Researcher: The target is a phage gp6-like head-tail connector protein: MSVTVERFKKAMNLDDVEEEDELIEGYLAAAEHSIKTAVGEDKLGNFYARKIVASLLDVAVIAVAGSYYTYRLSLSDAQAYPINLTSNAIIGQLRGLYDVFMEGEDE

The starting design is a 66-residue minibinder: SNHLSKEEVAAIKRVLRKENKGLLKLAEKFVKDAKKNPALEEEYGADPKQGKSIIKSLKEQIALLQ

Predicted structure:
């Protein structure tokens, strides 16, 4: 996982929230799992380590974990909608990259 | 249970806008460099056409996070 608790805290402007590190680790792990489930499994470790793929994944993880951390309610709030739309757009790009990658692997 | 405040939403949007801009710079540099060095396609996990699609999507998302 390339999104550390410290990187997440810096991204979310969570100065000195020391007692929440374990909770944030849980949100980061859950976000990564959710995104990889939506995109596809990387059994050989050949997909998610690639630079564009890893970078897209990192931003999606920050967005999804940020939603877990700050939004404990329904995501129907119109003010939160652009945040969800961003993570979904990145997942869409990852799925497109994954499909092309898997076509090459099958050859 | 609590709703997100206007201030919390705005802060998250600013952060995600910055992250998307950083990713945009990476994608733009990749597309430019990959024209000269095709080996970058394997390392980055995309070809220049896919990179341009990512760039377009990121620009749209940055605008939505204003």
């Amino acid at each position: 996982m390339s999104v550390t608790v410290e990187r997440f805290k810096k991204a979310m402007n969570l100065d000195d929230v020391e007692e929440e590190d374990e909770l944030i680790e849980g949100y980061l792990a859950a976000a990564e799992h959710s995104i990889k489930t939506a995109v596809g499994e990387d059994k050989l470790g050949n997909f998610y380590a690639r630079k564009i793929v890893a970078s897209l994944l990192d931003v999606a993880v920050i967005a999804v974990a940020g939603s877990y951390y700050t939004y404990r309610l329904s995501l129907s709030d119109a003010q939160a909608y652009p945040i969800n739309l961003t993570s979904n757009a990145i997942i869409g790009q990852l799925r497109g990259l994954y499909d092309v990658f898997m076509e090459g692997e099958d050859e | 249970s609590n709703h997100l405040s206007k201030e919390e939403v705005a802060a998250i949007k600013r952060v995600l806008r910055k992250e998307n801009k950083g990713l945009l710079k990476l994608a733009e540099k990749f597309v430019k460099d990959a024209k000269k060095n095709p080996a970058l396609e394997e390392e980055y996990g995309a070809d220049p056409k896919q990179g341009k699609s990512i760039i377009k999507s990121l620009k749209e998302q940055i605008a939505l996070l204003q």

Where do they meet?

Modeller: On a mostly helical surface. The binder's first helix lies along target Met12, Val59, Ala63 and Ile83, its second meets target Lys51 and Ile52, and its third runs past target Thr86, Gln93 and Leu97. Nothing here is measured in a lab: the structures are predicted, and each effect is judged from the computed interface.

Researcher: With the starting design as the parent sequence, what does binder Gln61 to Ala do in the third helix?

Modeller: Computed binding goes down sharply. Gln61 hydrogen-bonds to both the backbone and side chain of target Thr86 and rests against Ala89. The mutant cannot be placed reliably, perhaps because a methyl group cannot supply those bonds.

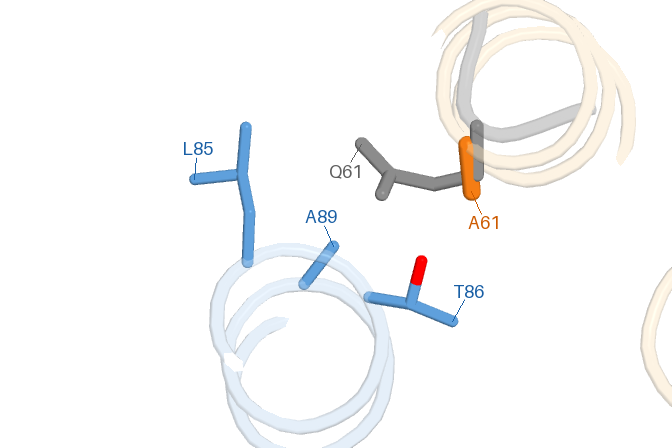
Binder Gln61 to Ala, overlaid on the parent pose near target Leu85, Thr86 and Ala89, with the old side chain gray, the new one orange and target residues blue. Only one of the repeated predictions is pictured each time, with dashes for its possible hydrogen bonds; the description keeps to bonds found in a majority of the models.

Researcher: What about binder Leu23 to Phe, in the first helix?

Modeller: This mutant is a far poorer predicted binder. Leu23 sits against target Ser55, Leu56 and Val59, whereas Phe leaves the binding arrangement uncertain. Both are hydrophobic, so the ring's bulk is the likelier problem.

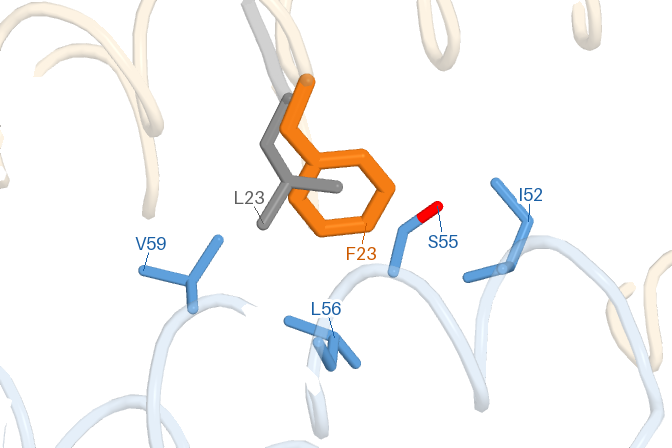
Binder Leu23 to Phe beside target Ile52, Ser55, Leu56 and Val59.

Researcher: And binder Phe30 to Lys, further along that helix?

Modeller: It is predicted to be very damaging, with no dependable complex. Phe30 only grazes target Ile52, so its direct contact explains little. A charge may be unwelcome beside that nonpolar residue, or may disturb the binder's own packing.

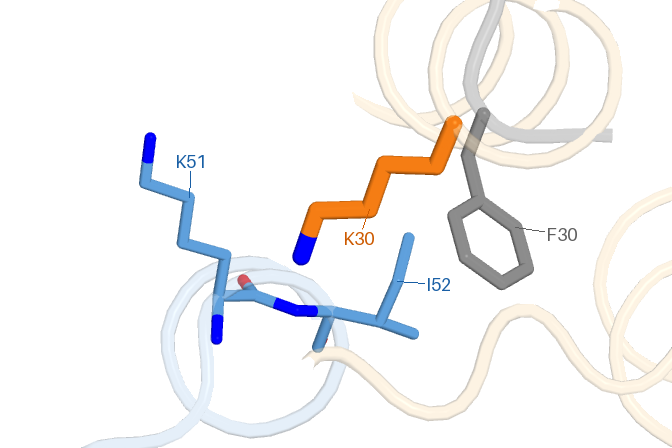
Binder Phe30 to Lys, overlaid on the parent pose near target Lys51 and Ile52.

Researcher: How does binder Gln50 to Ala fare, in the third helix?

Modeller: It scores below the parent sequence. Gln50 lies against target Leu97, while Ala only brushes Leu97 and Gln93, and binder Ser57 loses its packing against target Gln93. The longer side chain probably helps seat this helix.

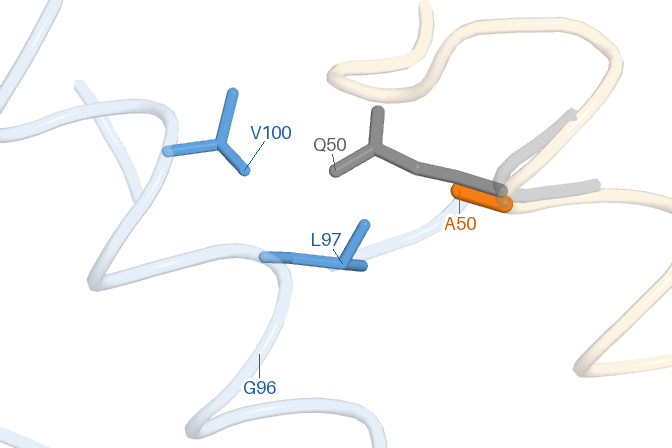
Binder Gln50 to Ala beside target Gly96, Leu97 and Val100.

Researcher: What happens with binder Glu19 to Lys, in the first helix?

Modeller: The substitution is computed to be strongly unfavorable. Glu19 forms a salt bridge with target Arg7 and leans on Val59 and Ile62. The mutant has no trustworthy placement, plausibly because Lys turns the attraction to Arg7 into repulsion.

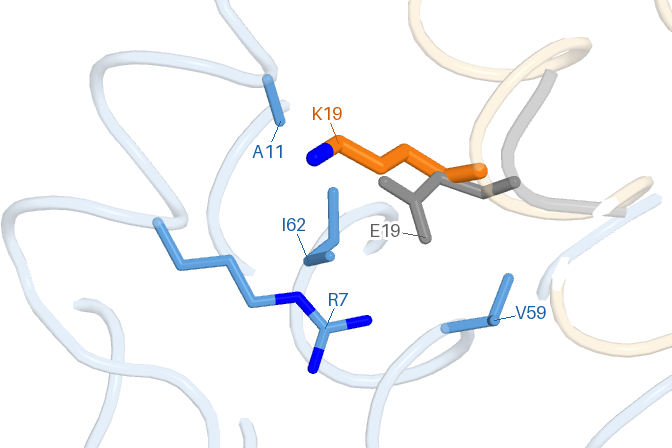
Binder Glu19 to Lys, overlaid on the parent pose near target Arg7, Val59 and Ile62.

Researcher: And binder Ile12 to Phe, in the same helix?

Modeller: Computed binding goes up, and this mutant becomes the parent sequence. Ile12 touches target Met12, Thr70 and Ile83. Phe gives up Thr70 but keeps the others and adds target Ala63, Gly66 and Ser67. These small residues appear to leave a shallow hollow that a flat ring covers well.

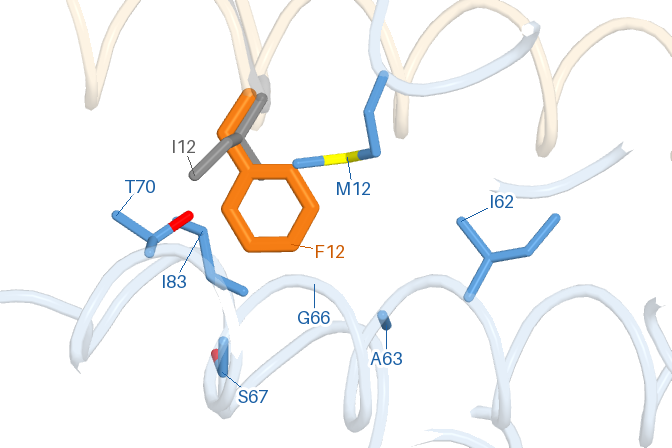
Binder Ile12 to Phe among target Met12, Ala63, Gly66, Ser67, Thr70 and Ile83.

Researcher: Suppose the binder takes Leu23 to Val, with Ile54 to Val and Gln61 to Ala in the third helix.

Modeller: That is a poorer predicted binder than the new parent sequence. Val23 loses target Val59, Val54 loses target Leu97, and Ala61 touches target Thr86 without hydrogen bonds. Contacts shift elsewhere too: binder Ser57 gains a hydrogen bond to target Gln93, while binder Phe12 loses target Ala63 and Ser67. No single substitution can be blamed, though here Ala61 still allows a defined complex.

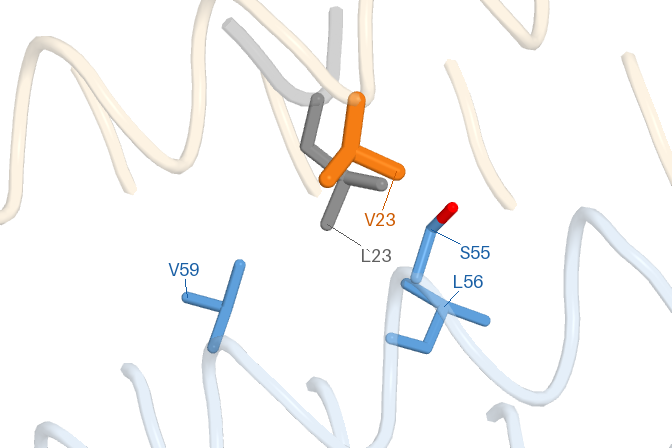
Binder Leu23 to Val beside target Ser55, Leu56 and Val59.

Researcher: What of Ile54 to Asn, Gln61 to Met and Leu65 to Glu, all in the binder's third helix?

Modeller: Together they score far below the parent sequence, and the docking becomes uncertain. Ile54 normally nestles against target Leu56, Gln93 and Leu97, a largely nonpolar patch that may suit Asn poorly. Met cannot reproduce Gln61's hydrogen bonds, while Leu65 has only glancing contact with target Pro82 and Thr86 to lose. Their effects cannot be separated.

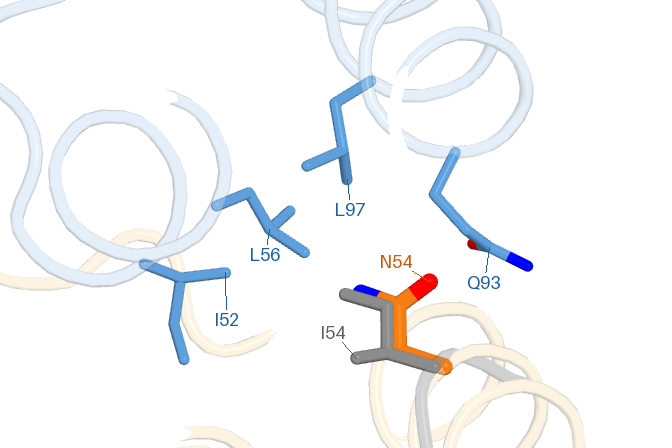
Binder Ile54 to Asn, overlaid on the parent pose near target Leu56, Gln93 and Leu97.

Researcher: How about binder Leu16 to Ala, in the first helix?

Modeller: Computed binding drops steeply. Leu16 fits against target Ala63 and Ile83, whereas Ala merely skims target Thr86. Hydrogen bonds from binder Ser53 to target Gln93 and from binder Gln61 to the Thr86 side chain also disappear, suggesting that this leucine helps position the third helix too.

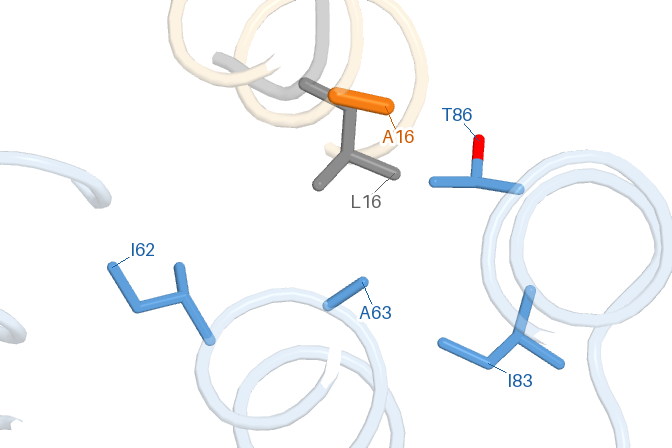
Binder Leu16 to Ala beside target Ile62, Ala63, Ile83 and Thr86.

Researcher: And Asn2 to Asp and Leu4 to Asp in the binder's opening loop, with Leu26 to Ser in its first helix?

Modeller: The combination is predicted to be severely damaging, leaving no reliable binding mode. In the parent sequence, Asn2 and Leu4 make backbone hydrogen bonds with target Ser74 and Gln79, respectively. Leu4 also covers target Thr70 and Tyr71, and Leu26 covers target Ile52. Making both leucines polar may remove useful packing, but no substitution is isolated.

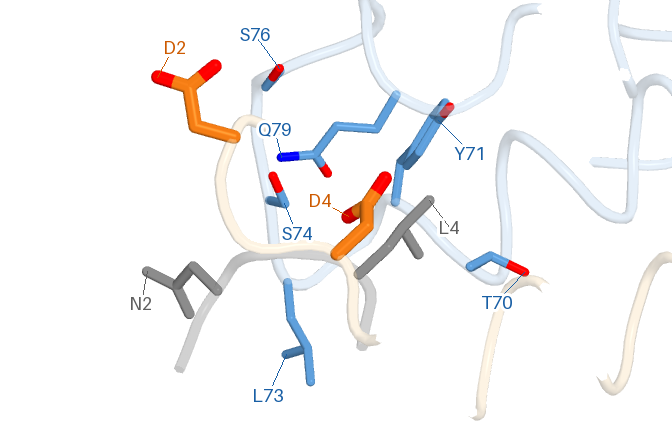
Binder Leu4 to Asp and Asn2 to Asp, overlaid on the parent pose near target Thr70, Tyr71, Ser74 and Gln79.

Researcher: What does binder Phe12 to Leu do?

Modeller: It is computed to be unfavorable. Leu keeps target Met12, Gly66 and Ile83 but misses Ala63 and Ser67. Gains elsewhere, such as binder Leu16 reaching target Ile62, do not compensate. Like Ile, Leu seems to cover this hollow less fully than Phe.

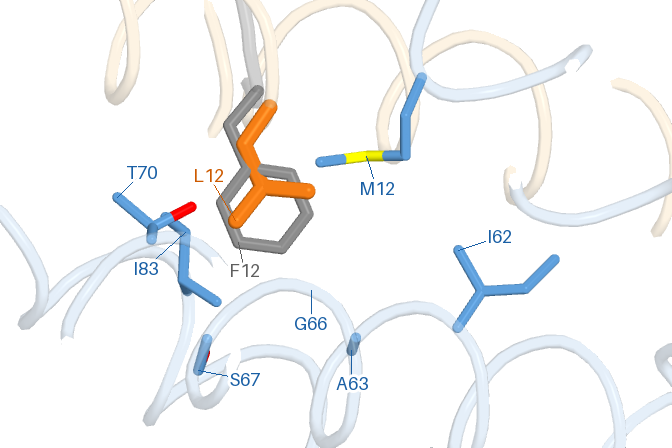
Binder Phe12 to Leu among target Met12, Ala63, Gly66, Ser67 and Ile83.

Researcher: And binder Phe12 to Trp and Gln61 to Val, with Tyr44 to Gln in the second helix?

Modeller: This mutant is a much poorer predicted binder, with no credible placement. Trp may overfill Phe12's site, and Val cannot make Gln61's bonds to target Thr86. Tyr44 lies against target Lys51 and Ile52 and pairs backbones with Ile52, so losing its ring could also matter.

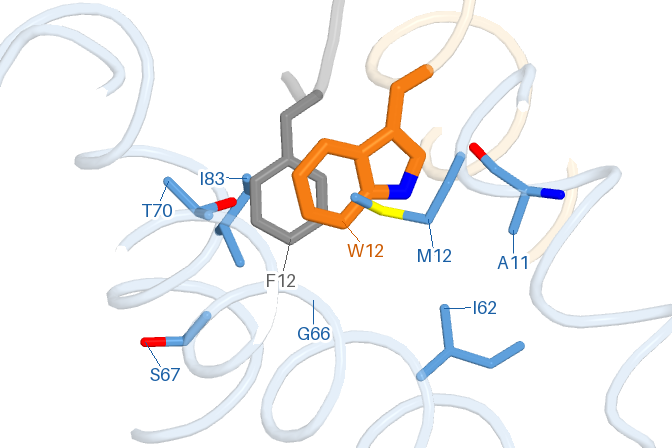
Binder Phe12 to Trp among target Met12, Gly66, Ser67, Thr70 and Ile83.

Researcher: What about binder Leu4 to Pro, with Ala11 to Lys and Leu23 to Ala in the first helix?

Modeller: The set is predicted to be highly advantageous, and all three enter the parent sequence. Pro4 stays against target Thr70 and Tyr71 but loses the backbone hydrogen bond to Gln79. Binder position 11, previously without steady contact, now brushes target Met12 and Asn13, and Ala23 only grazes target Ser55 and Val59. Meanwhile binder Leu16 gains target Ile62, and binder Leu58 gains target Leu56. Pro may stiffen the loop, or Ala may let the helices settle closer, but neither can be credited alone.

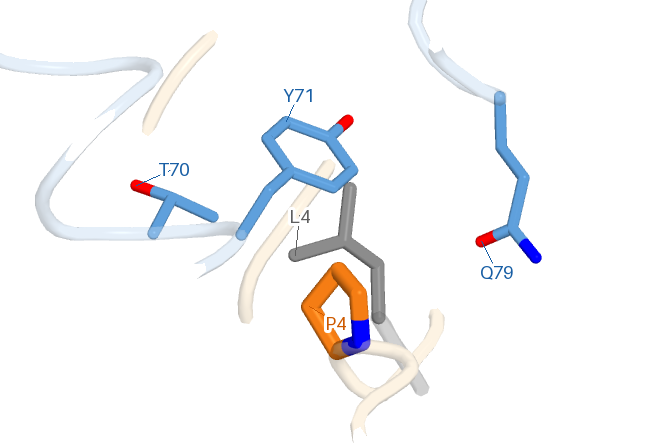
Binder Leu4 to Pro beside target Thr70, Tyr71 and Gln79.

Researcher: How do binder Val15 to Leu, in the first helix, Glu19 to Phe and Gln50 to Trp fare together?

Modeller: They score far below the updated parent sequence, and no convincing complex emerges. Val15 fits against target Ala11 and Met12, and Gln50 against target Leu97, so larger residues may crowd those spots. Phe19 also cannot form the salt bridge with target Arg7. Any of these could contribute.

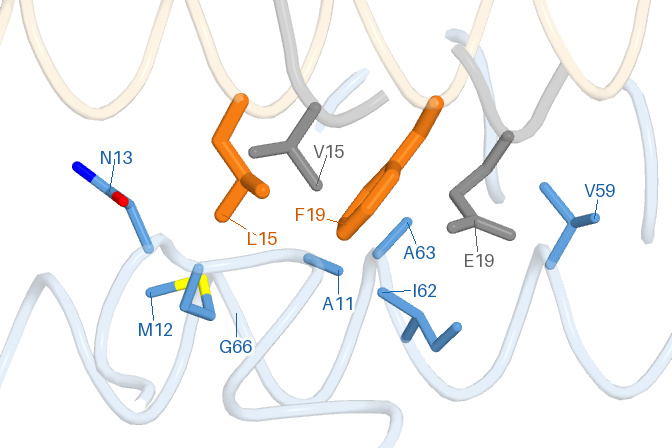
Binder Glu19 to Phe and Val15 to Leu near target Ala11, Met12, Val59 and Ile62.

Researcher: And binder Ile54 to Trp alone?

Modeller: Computed binding falls a long way, and the binder's position is unresolved. Ile54 sits among target Leu56, Gln93 and Leu97, where there is probably too little room for an indole ring.

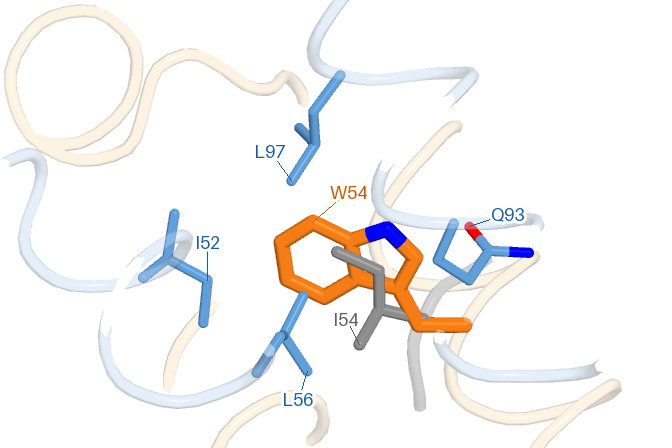
Binder Ile54 to Trp among target Ile52, Leu56, Gln93 and Leu97.

Researcher: What of binder Phe12 to Thr and Gln61 to Leu, with Gly45 to Tyr in the loop after the second helix?

Modeller: That mutant is computed to be very unfavorable and cannot be docked with confidence. Thr lacks Phe12's broad surface, and Leu lacks Gln61's amide. Gly45 lightly touches target Arg50, Val53 and Leu97, and Tyr might crowd them or strain the loop. Each one's share is unknown.

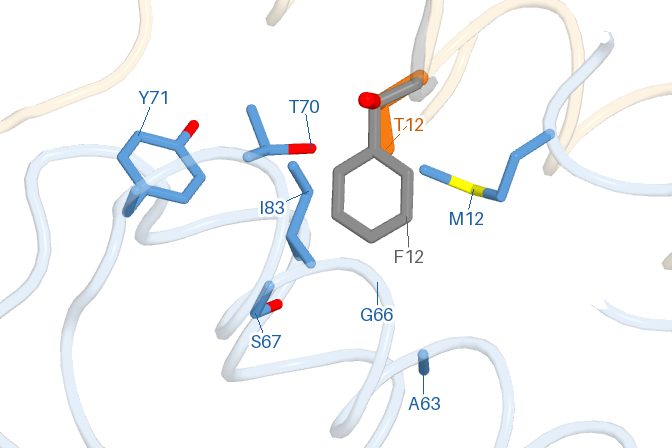
Binder Phe12 to Thr, overlaid on the parent pose near target Met12, Ala63, Gly66, Ser67 and Ile83.

Researcher: And binder Ala23 to His and Leu65 to Met, with Glu43 to Gln in the second helix?

Modeller: Computed binding goes down greatly. His23 does add hydrogen bonds to target Ser55, and Met65 settles against target Thr86. But Gln43 keeps only the backbone hydrogen bond with target Lys51, losing the salt bridge and packing. Binder Glu19 also loses target Val59, and binder Leu58 loses target Leu56. The lost charge or the bulk at position 23 may outweigh the new bonds.

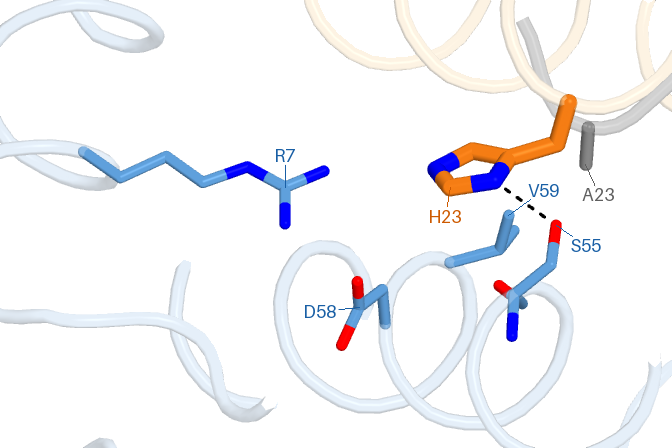
Binder Ala23 to His beside target Arg7, Ser55, Asp58 and Val59.

Researcher: Which design ranks highest overall?

Modeller: The one carrying Leu4 to Pro, Ala11 to Lys, Ile12 to Phe and Leu23 to Ala. It is a far better predicted binder than the start, with a confidently modelled interface: SNHPSKEEVAKFKRVLRKENKGALKLAEKFVKDAKKNPALEEEYGADPKQGKSIIKSLKEQIALLQ

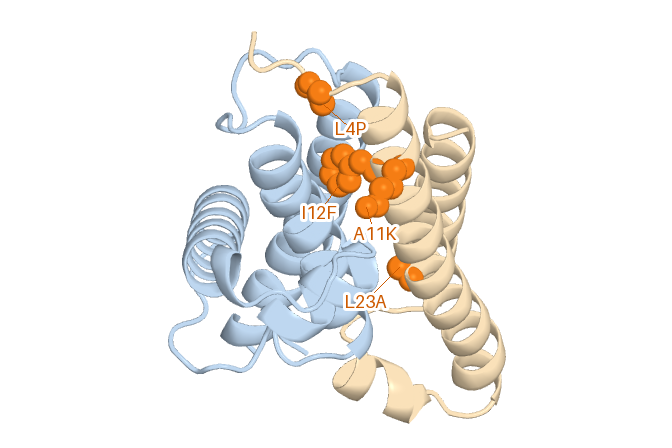
The whole final complex, with the target pale blue, the binder pale orange and side chains that differ from the start as orange spheres.

Researcher: So what does this target want from a binder?

Modeller: The predictions favor hydrophobic side chains sized to their sites: binder Phe12 over target Ala63, Gly66 and Ser67, binder Leu16 against target Ala63 and Ile83, and binder Ile54 between target Leu56 and Leu97. Around these, they favor an acid at binder position 19 facing target Arg7, Gln61 hydrogen-bonding to target Thr86, Gln50 reaching target Leu97, and Phe over Lys at binder position 30. Binder Pro4, Lys11 and Ala23 are supported only as a set, and the case for keeping Leu26, Glu43 and Tyr44 also rests on combined substitutions.

On the binder, the predictions argue against large rings at positions 23 and 54, positive charge at 19 or 30, and trimming 16, 50 or 61 to Ala.